The surface covered by the binder lay on a bundle of helices in the target, a "Required for excision 1-B domain containing" protein from Euteleostomi, of which the sequence below may be a single domain. Two stretches of the target formed most of this surface, one from R12 to L65 and the other from Q88 to D110, with H111 in a loop at the edge. Nonpolar residues such as L26, F27, F43, V50, F57, L95 and L103 alternated there with charged ones such as E19, E22, R47, K55 and E96.

Target sequence: MSSPDVKSLVRRFYVLQAERVEAYKLFEEGHEAYLRTGPHYDFGHYRQLVHEITKAFCAISNEILEVKERLHRDFDRPDLSEHIEKLQRREKQKLELTAKLQLAKQSVQDHPDDEGCHEKVREIKQDIIKNKEALSEILQDFKYDSEEPE

The binder was a three-helix miniprotein of 83 residues. Helix 2 lay along the groove between the two stretches, helix 3 faced the region around E19, E22 and E52, and helix 1 reached towards R47 and H51.

Starting binder sequence: DFEFFFLDDDDDEDINEVFEEAFEELEEAENANGGTKETLLEALFKYLLIAAFNFIFGGKSSSGLSSSEALRRLRRYFKKKMQ

Predicted complex (target, then binder):
């Protein structure tokens, strides 16, 4: 296999981002399935799902970091590398908010008449929307800088 | 109140070791028979957030899995168990 160039690293980055999106979809679907087992929640299967999702996120993150480091080190593109660094901080926040949302959703299911639980879900969803807007802006900047005319 | 723990300067731990520690905490909570669903979920999310820490600092994973192989395993697990 020939050595990667900037365009192949950028392509690899987008493949990795698509894999991350799929991992989040599977995580959400697995959590929804877990909630449907209530009130006798099947925690054993959900625990194993979390284990598998964590391995996927780590593998994806490690490869994204490799792309980030190579863009800076091997191709002198600290601009693209910096965008990926900002992305990774916002992706960490996305995972934190996802975990908080899953906890809050179970609290709503366990206490359906507690308006405080419902308000907490709404607040976390607003935070997720703001984080998604920040992610979108970072991805737009990355796309623009990576597509400079030749 | 659920507070996320952040690793100290020893953040280089192998992700498998971090998982083993969280898994042991989960087993202890389950065996104590006093573990609430909140306690078990918090332990799981501690593990998940240690992995999220890897998003920024690039943990030195010893798993050896490519992202595509890890994702294939996840798809297989989901199709088999969580459908």
């Amino acid at each position: 296999m020939s050595s990667p160039d900037v365009k192949s690293l950028v392509r690899r980055f987008y493949v990795l981002q698509a894999e991350r999106v799929e991992a989040y979809k599977l995580f959400e679907e697995g959590h929804e399935a877990y909630l449907r087992t209530g009130p006798h929640y099947d925690f054993g299967h959900y625990r194993q799902l979390v284990h598998e999702i964590t391995k996927a996120f780590c593998a994806i993150s490690n490869e994204i970091l490799e792309v980030k480091e190579r863009l800076h080190r091997d191709f002198d593109r600290p601009d693209l590398s910096e965008h990926i660094e900002k992305l990774q901080r916002r992706e960490k926040q996305k995972l934190e908010l996802t975990a908080k949302l899953q906890l809050a959703k179970q609290s709503v299911q366990d206490h359906p008449d507690d308006e405080g639980c419902h308000e907490k879900v709404r607040e976390i969803k607003q935070d997720i929307i703001k984080n998604k807007e920040a992610l979108s802006e970072i991805l737009q900047d990355f796309k623009y800088d990576s597509e400079e005319p030749e | 109140d659920f507070e996320f723990f952040f690793l100290d300067d020893d953040d280089d731990e192998d992700i498998n070791e971090v998982f083993e520690e969280a898994f042991e905490e989960l087993e202890e909570a389950e065996n104590a028979n006093g573990g609430t669903k909140e306690t078990l979920l918090e332990a799981l999310f501690k593990y998940l957030l240690i992995a999220a820490f890897n998003f920024i600092f690039g943990g030195k994973s010893s798993s050896g899995l490519s992202s595509s192989e890890a994702l294939r395993r996840l798809r297989r697990y989901f199709k088999k168990k969580m459908q």

Structures and outcomes alike came from a structure prediction model, not from measurement, and may not reflect real binding. Each design altered the best design so far, called the parent, and its edits were carried forward only if it was ranked above that parent.

## S67F

S67 sat in helix 3 of the binder. Its side chain hydrogen-bonded to the target's R12, E19 and E63, its backbone also bonded to E63, and it rested against A59 and I60. The edit replaced it with phenylalanine.

A quick pass on S67F suggested that it would hurt binding badly, and the parent was kept. The model reached no settled placement for the binder, so no new contacts could be read. A likely reason is that phenylalanine is much larger than serine and cannot form its side-chain hydrogen bonds.

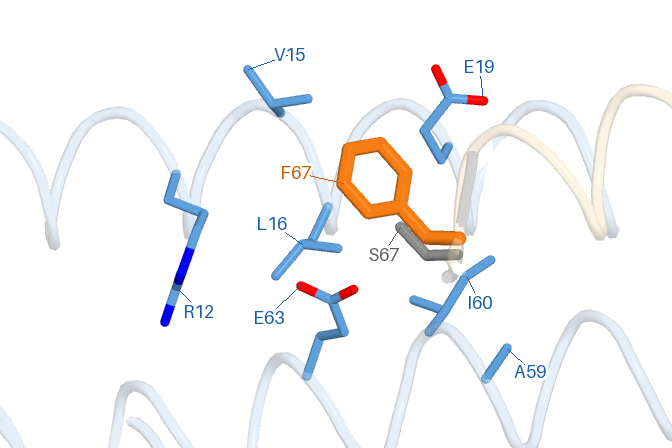
S67F, with the old side chain in gray, the new one in orange and target residues including R12, E19, A59, I60 and E63 in blue. These views use one predicted model apiece and draw its polar contacts as dashes; only those that persist from model to model count as bonds in the text.

## L71Y

L71, one turn further along helix 3, lay against the target's E19, E22 and A23. The edit put tyrosine in its place.

With L71Y, the binder was predicted to bind the target less tightly, and the parent was unchanged. Again the placement was too uncertain for contacts to be read. The bulkier, more polar ring may have suited a site filled by leucine poorly.

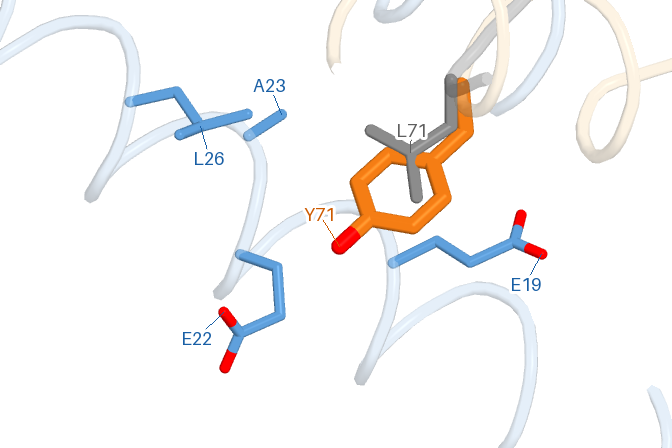
L71Y beside the target's E19, E22, A23 and L26.

## F4Q, F55L and L71W

Three edits came together. F4, in the leading loop, had no lasting contact with the target. F55, in helix 2, lay against F57, S61 and L95, while its backbone hydrogen-bonded to S61 and Q88. L71 had the contacts described above.

If these three edits were introduced, the model expected much looser binding, so none was carried forward. No reliable placement emerged, and the loss cannot be assigned to any one edit. Tryptophan at 71 was, like tyrosine, far larger than leucine, which may have contributed.

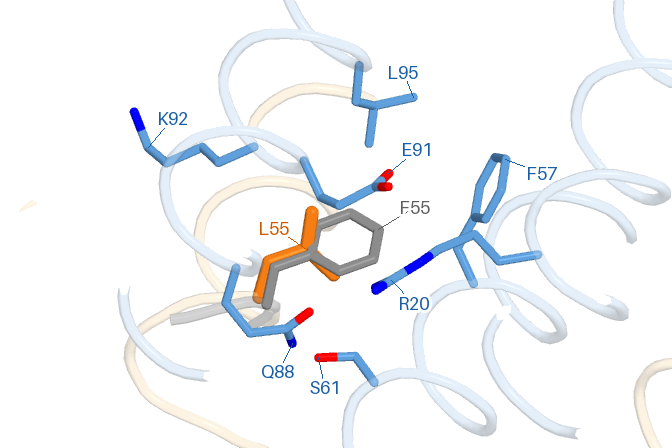
F55L near the target's F57, S61, Q88 and L95.

## K37P and Y47L

Both residues belonged to helix 2. K37, early in the helix, lay against the target's Y41. Y47 hydrogen-bonded to H51 and also rested on H51 and T54.

The likely effect of the pair was stronger predicted binding, and this design became the parent. P37 only grazed Y34, Y41 and Q106, and L47 only T54. Contacts appeared instead from helix 1: E20 hydrogen-bonded to H51, F23 lay against H51, and E27 against R47. Giving up the tyrosine may have freed H51 for helix 1, but the two edits were not separated.

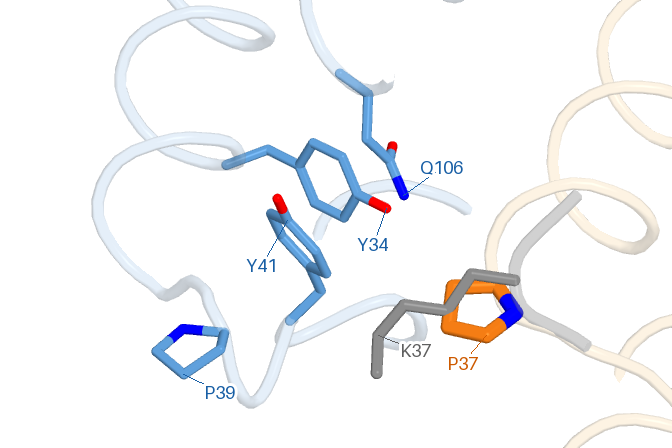
K37P near the target's Y34, Y41 and Q106.

## L40F, L48K and A51E

All three positions were in helix 2. L40 lay against the target's F43, and L48 against F27, V50, T54 and L95. A51 made only slight contact with T54 and C58.

A quick pass on this trio suggested that it would hurt binding, and the parent stayed. The binder moved on the target, and none of the three new side chains kept a lasting contact. E42 gained a hydrogen bond to Y34, but E20 lost its bond to H51. Placing charge at 48 and 51, near nonpolar target residues, was a plausible cause, though the edits cannot be told apart.

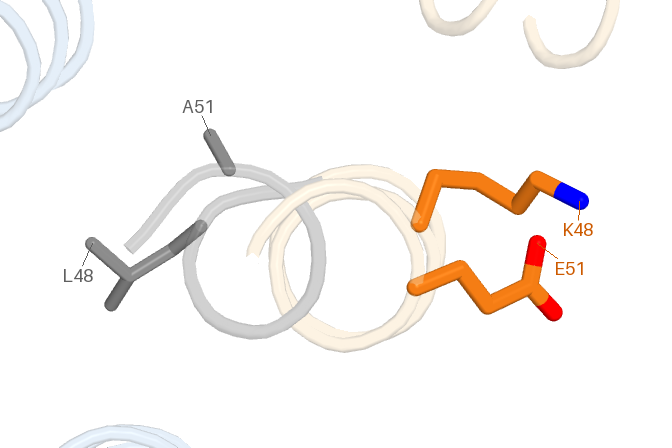
L48K and A51E, with the old binder laid onto the new pose and no target residue close enough to be drawn.

## L48G

This edit took L48 alone, with its contacts to the target's F27, V50, T54 and L95, and replaced it with glycine.

With L48G, the binder was expected to bind the target less tightly, and the edit was dropped. The binder shifted again, and position 48 lost its target contacts. D12 formed a salt bridge with K55, while E20 lost its hydrogen bond to H51. Glycine has no side chain with which to fill the nonpolar site, which probably explains the result.

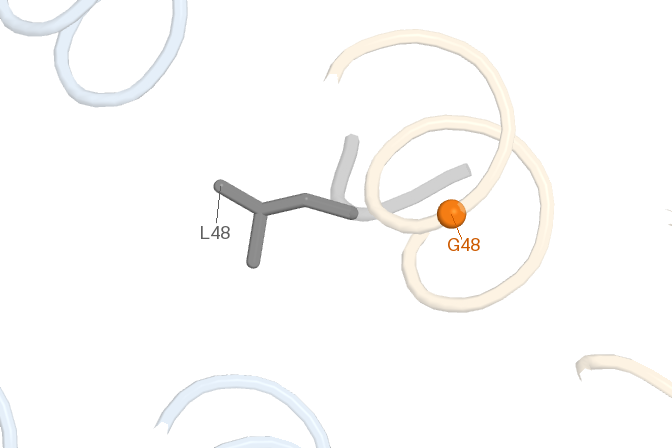
L48G, with the old binder laid onto the new pose and no target residue close enough to be drawn.

## F55V, Y77K and K81V

In this parent, F55 of helix 2 no longer held a lasting target contact. In helix 3, Y77 hydrogen-bonded to the backbone of the target's H45 and lay against Q48, L49 and E52, while K81 lay against H45.

If the three edits were introduced, tighter binding was predicted, and the design became the parent. V55 now rested on N62 and L65. K77 hydrogen-bonded to Q48 and kept the other three contacts, and V81 stayed against H45. Lysine's positive charge may have suited the acidic E52, but no edit was tested alone.

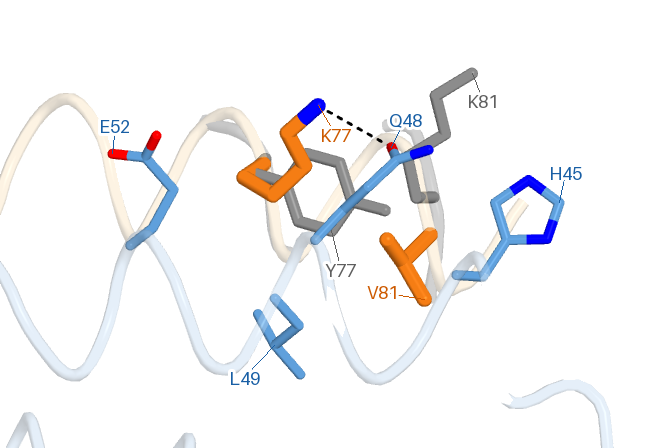
Y77K and K81V near the target's H45, Q48, L49 and E52.

## L41P

L41, in helix 2, lay against the target's F43, Y46 and L103. The edit introduced proline.

The likely effect of L41P was weaker predicted binding, and the parent was retained. P41 kept only L103, and E30 lost its hydrogen bond to the backbone of G44. Proline is smaller than leucine and tends to disrupt the middle of a helix, so both effects may have mattered.

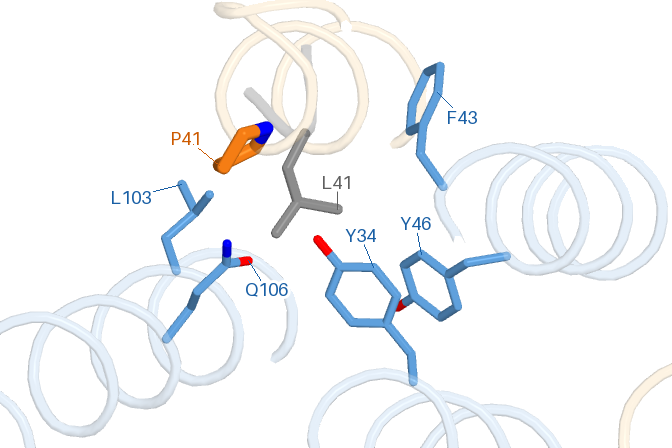
L41P near the target's F43, Y46 and L103.

## L49K and L74I

L49, in helix 2, lay against the target's L95 and E96. L74, in helix 3, lay against A23, L26, E52 and I53.

A quick pass on the pair suggested that it would hurt binding, and neither edit was kept. K49 held on to E96 but lost L95. I74 lost A23 and gained A56. The contacts do not show which edit did the damage, though a charged lysine may have fitted poorly beside L95.

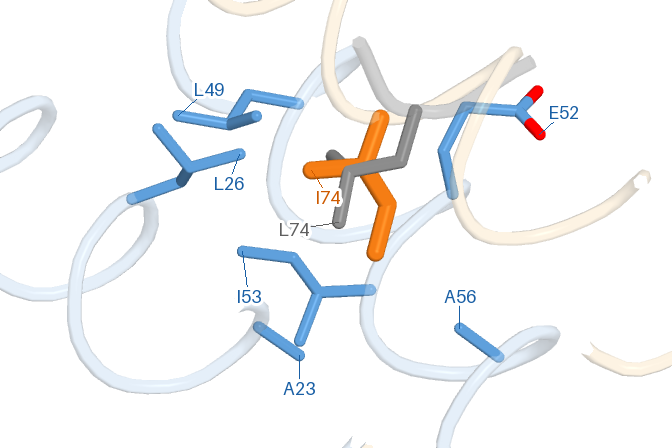
L74I near the target's A23, L26, E52, I53 and A56.

## E42S

E42, in helix 2, lay against the target's L103. The edit replaced this acid with a small, uncharged serine.

With E42S, the binder was predicted to bind the target about as tightly, so the parent was left in place. S42 only skimmed L103. The lost contact apparently counted for little, perhaps because leucine offers an acid no charge to pair with.

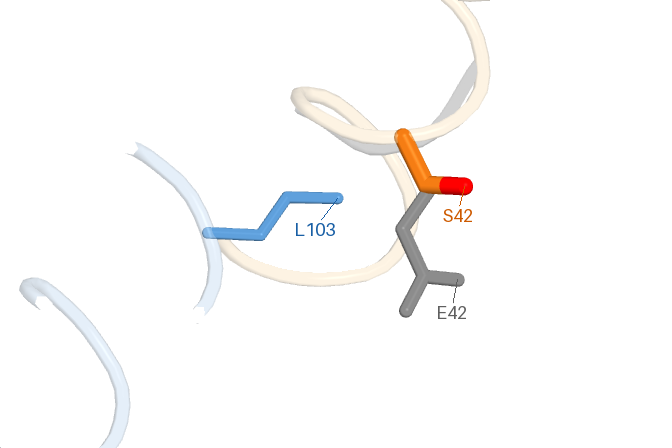
E42S beside the target's L103.

## E20D

E20, in helix 1, hydrogen-bonded to the target's H51 and formed a salt bridge with K55. The edit shortened the side chain but kept its charge.

If E20D was introduced, steady binding was expected, and the parent did not change. D20 kept both interactions, which fits the retained negative charge. Smaller changes elsewhere, such as F23 leaving T54, had no clear effect on the prediction.

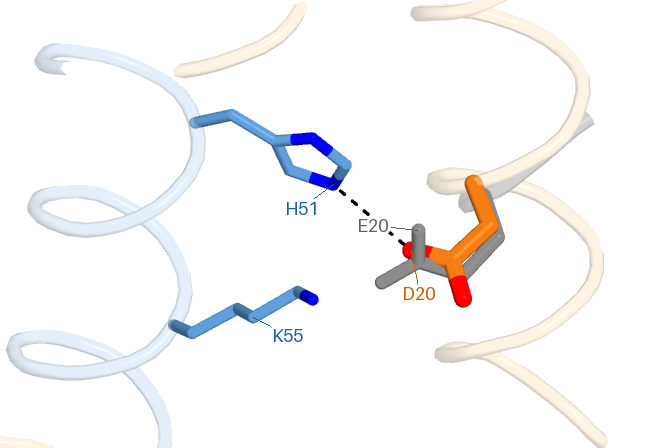
E20D near the target's H51 and K55.

## A51G

A51, in helix 2, made only slight contact with the target's T54 and C58. The edit removed its small side chain.

The likely effect of A51G was stronger predicted binding, and the edit was carried forward. G51 kept the same slight contacts. In helix 1, F19 gained T54, while F23 exchanged T54 for R47. These changes do not clearly explain the gain; extra room at a close approach is one possibility.

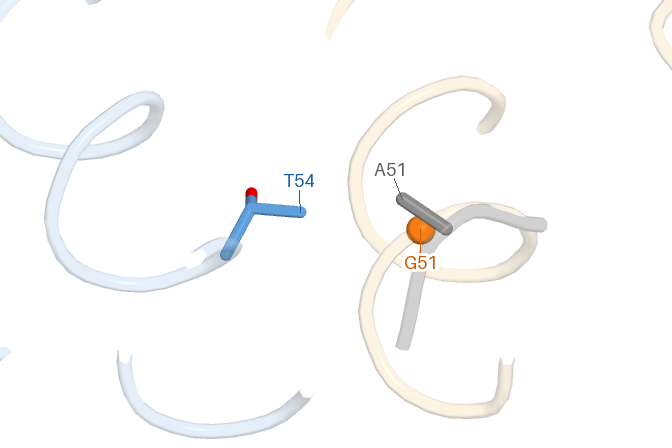
A51G beside the target's T54.

## F19L, L44A and L48F

F19, in helix 1, lay against the target's H51 and T54. In helix 2, L44 lay against F43, Y46, R47 and V50, and L48 against F27, V50, T54 and L95.

A quick pass on these three edits suggested that they would hurt binding, and the parent was kept. L19 only brushed H51 and T54, and A44 retained F43 alone. F48 lost V50 but reached I53 and F57. Smaller side chains at 19 and 44 probably left nonpolar surface less well covered, although the edits were not separated.

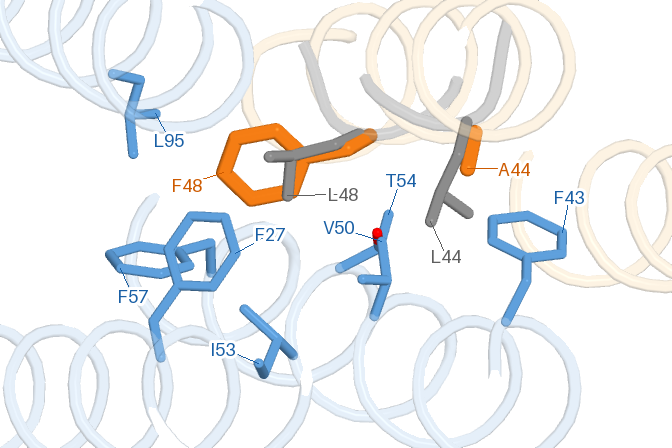
L48F and L44A near the target's F27, F43, V50, I53, F57 and L95.

## G51V, F53Y and K77Y

G51 touched the target's T54 and C58 only slightly. F53, also in helix 2, lay against E91, K92 and L95. K77, in helix 3, hydrogen-bonded to Q48 and lay against Q48, L49 and E52.

With these edits, the binder was predicted to bind the target less tightly, and none was retained. V51 rested more firmly on T54, but Y53 kept only K92, and Y77 lost the hydrogen bond to Q48. The added hydroxyl at 53 may have suited L95 poorly, but the contributions remain mixed.

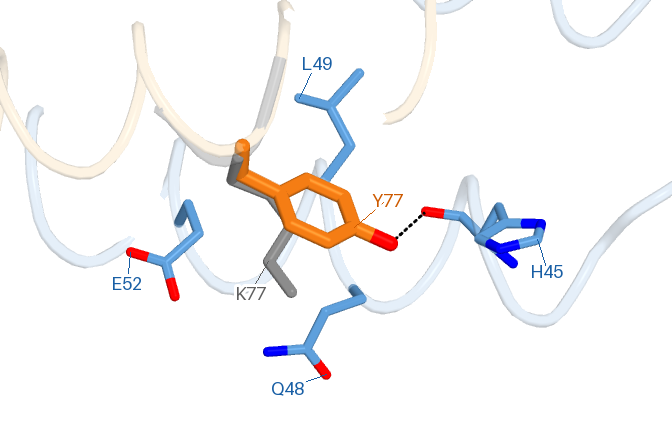
K77Y near the target's H45, Q48, L49 and E52.

## G51Q

Here position 51 was altered alone, from glycine, with its slight contacts to the target's T54 and C58, to the longer, polar glutamine.

If G51Q was introduced, the model expected looser binding, and the parent stood. Q51 lay firmly against both T54 and C58, yet A52 lost its contact with F57. The larger side chain may have crowded this part of the interface, so added contact did not mean a better prediction.

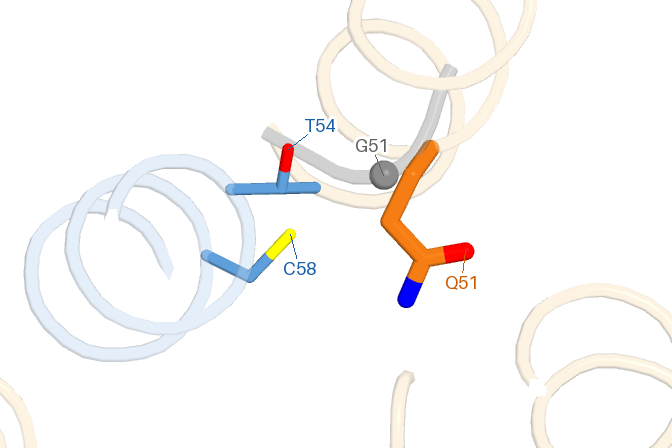
G51Q near the target's T54 and C58.

## E27K

E27, in helix 1, lay against the target's R47. The edit reversed its charge.

The likely effect of E27K was predicted binding neither stronger nor weaker, and the parent was retained. K27 still lay against R47. Two positive charges would be expected to repel, so the result suggests that charge at this position weighed little in the prediction.

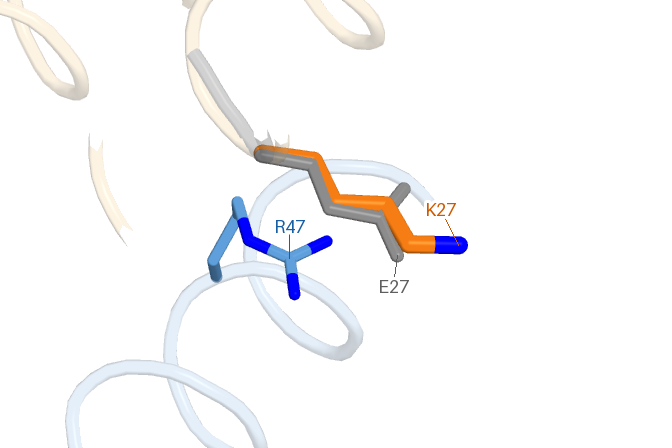
E27K beside the target's R47.

## L41W

L41 now lay against the target's Y46 and L103. The edit replaced it with tryptophan.

A quick pass on L41W suggested that it would hurt binding, and the edit was set aside. W41 touched H31, Y34, F43, Y46, Q102 and L103, and hydrogen-bonded to Y34 and Q106. Against this, L26 lost F43 and F45 lost Y46. The bulk of tryptophan may have displaced these neighbours, though the contacts alone do not settle the matter.

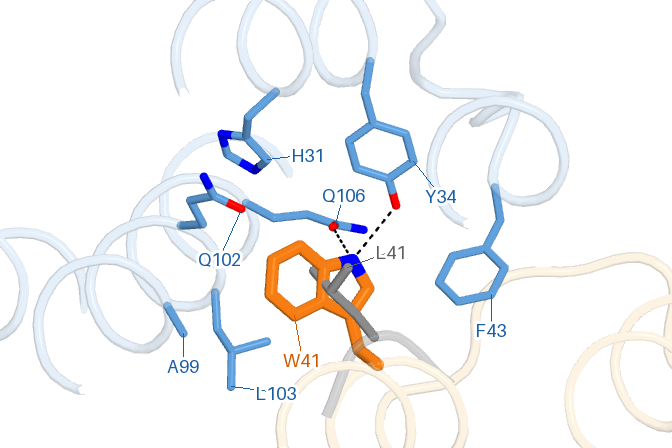
L41W near the target's H31, Y34, F43, Q102, L103 and Q106.

## S62I

S62, in the loop between helices 2 and 3, had no lasting contact with the target. The edit introduced a larger, nonpolar side chain.

With S62I, the binder was predicted to bind the target more tightly, and the design became the parent. I62 lay against K55 and C58, and L48, F53 and V55 gained contacts with F57 or S61. F19 lost T54 and F23 lost R47. The new nonpolar contact with C58 is a reasonable explanation for the gain.

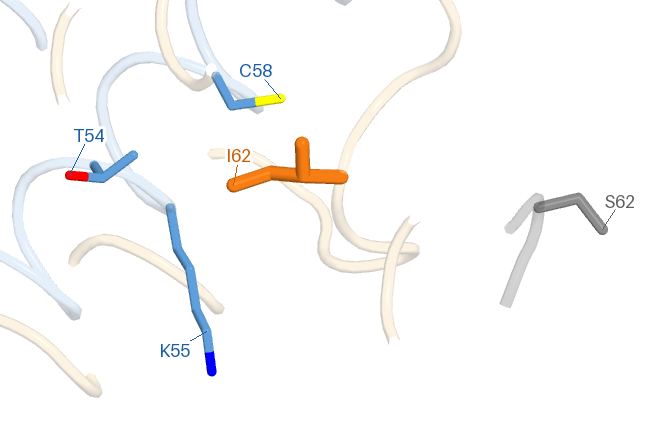
S62I near the target's T54, K55 and C58, with the old binder laid onto the new pose.

## The best design

The S62I design was the best overall. It combined K37P, Y47L, A51G, F55V, S62I, Y77K and K81V, and was predicted to bind far better than the starting design.

Final binder sequence: DFEFFFLDDDDDEDINEVFEEAFEELEEAENANGGTPETLLEALFKLLLIGAFNVIFGGKSISGLSSSEALRRLRRKFKKVMQ

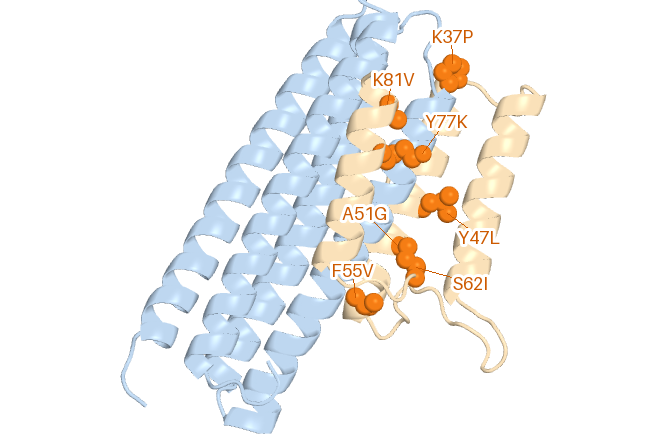
The whole final complex, with the target in pale blue, the binder in pale orange and the side chains that differ from the start as orange spheres.

## What this target favored in a binder

The predictions favored a nonpolar face on helix 2. Leucine at 41 and 48 was the best choice tried: proline and tryptophan failed at 41, as did glycine at 48, each tested alone. Leucine at 44 also covered F43, R47 and V50, although its replacement by alanine was tested only alongside other edits.

Position 51 called for a very small residue. Glycine was preferred to alanine and to glutamine in single edits, and the designs with glutamate or valine there also fell short, though in combination. In the loop, isoleucine at 62 was favored over serine for covering K55 and C58.

On helix 3, serine at 67 answered R12, E19 and E63 with hydrogen bonds and should not give way to a large aromatic residue. Leucine at 71 was likewise preferred to tyrosine, and the design with tryptophan fared no better. L74 fitted among A23, L26 and I53, but the case against isoleucine is uncertain because L49K accompanied it. Lysine at 77 and valine at 55 and 81 belonged to a favored combination, so their separate worth is unknown.

Charge was best matched to its partner: an acid at 20 for H51 and K55, E30 for R47, and R75 for E22. Positions 27 and 42 appeared tolerant. The main things to avoid were bulk at 51, 67 and 71, loss of the leucine side chain at 48, and the assumption that more contacts must mean stronger predicted binding.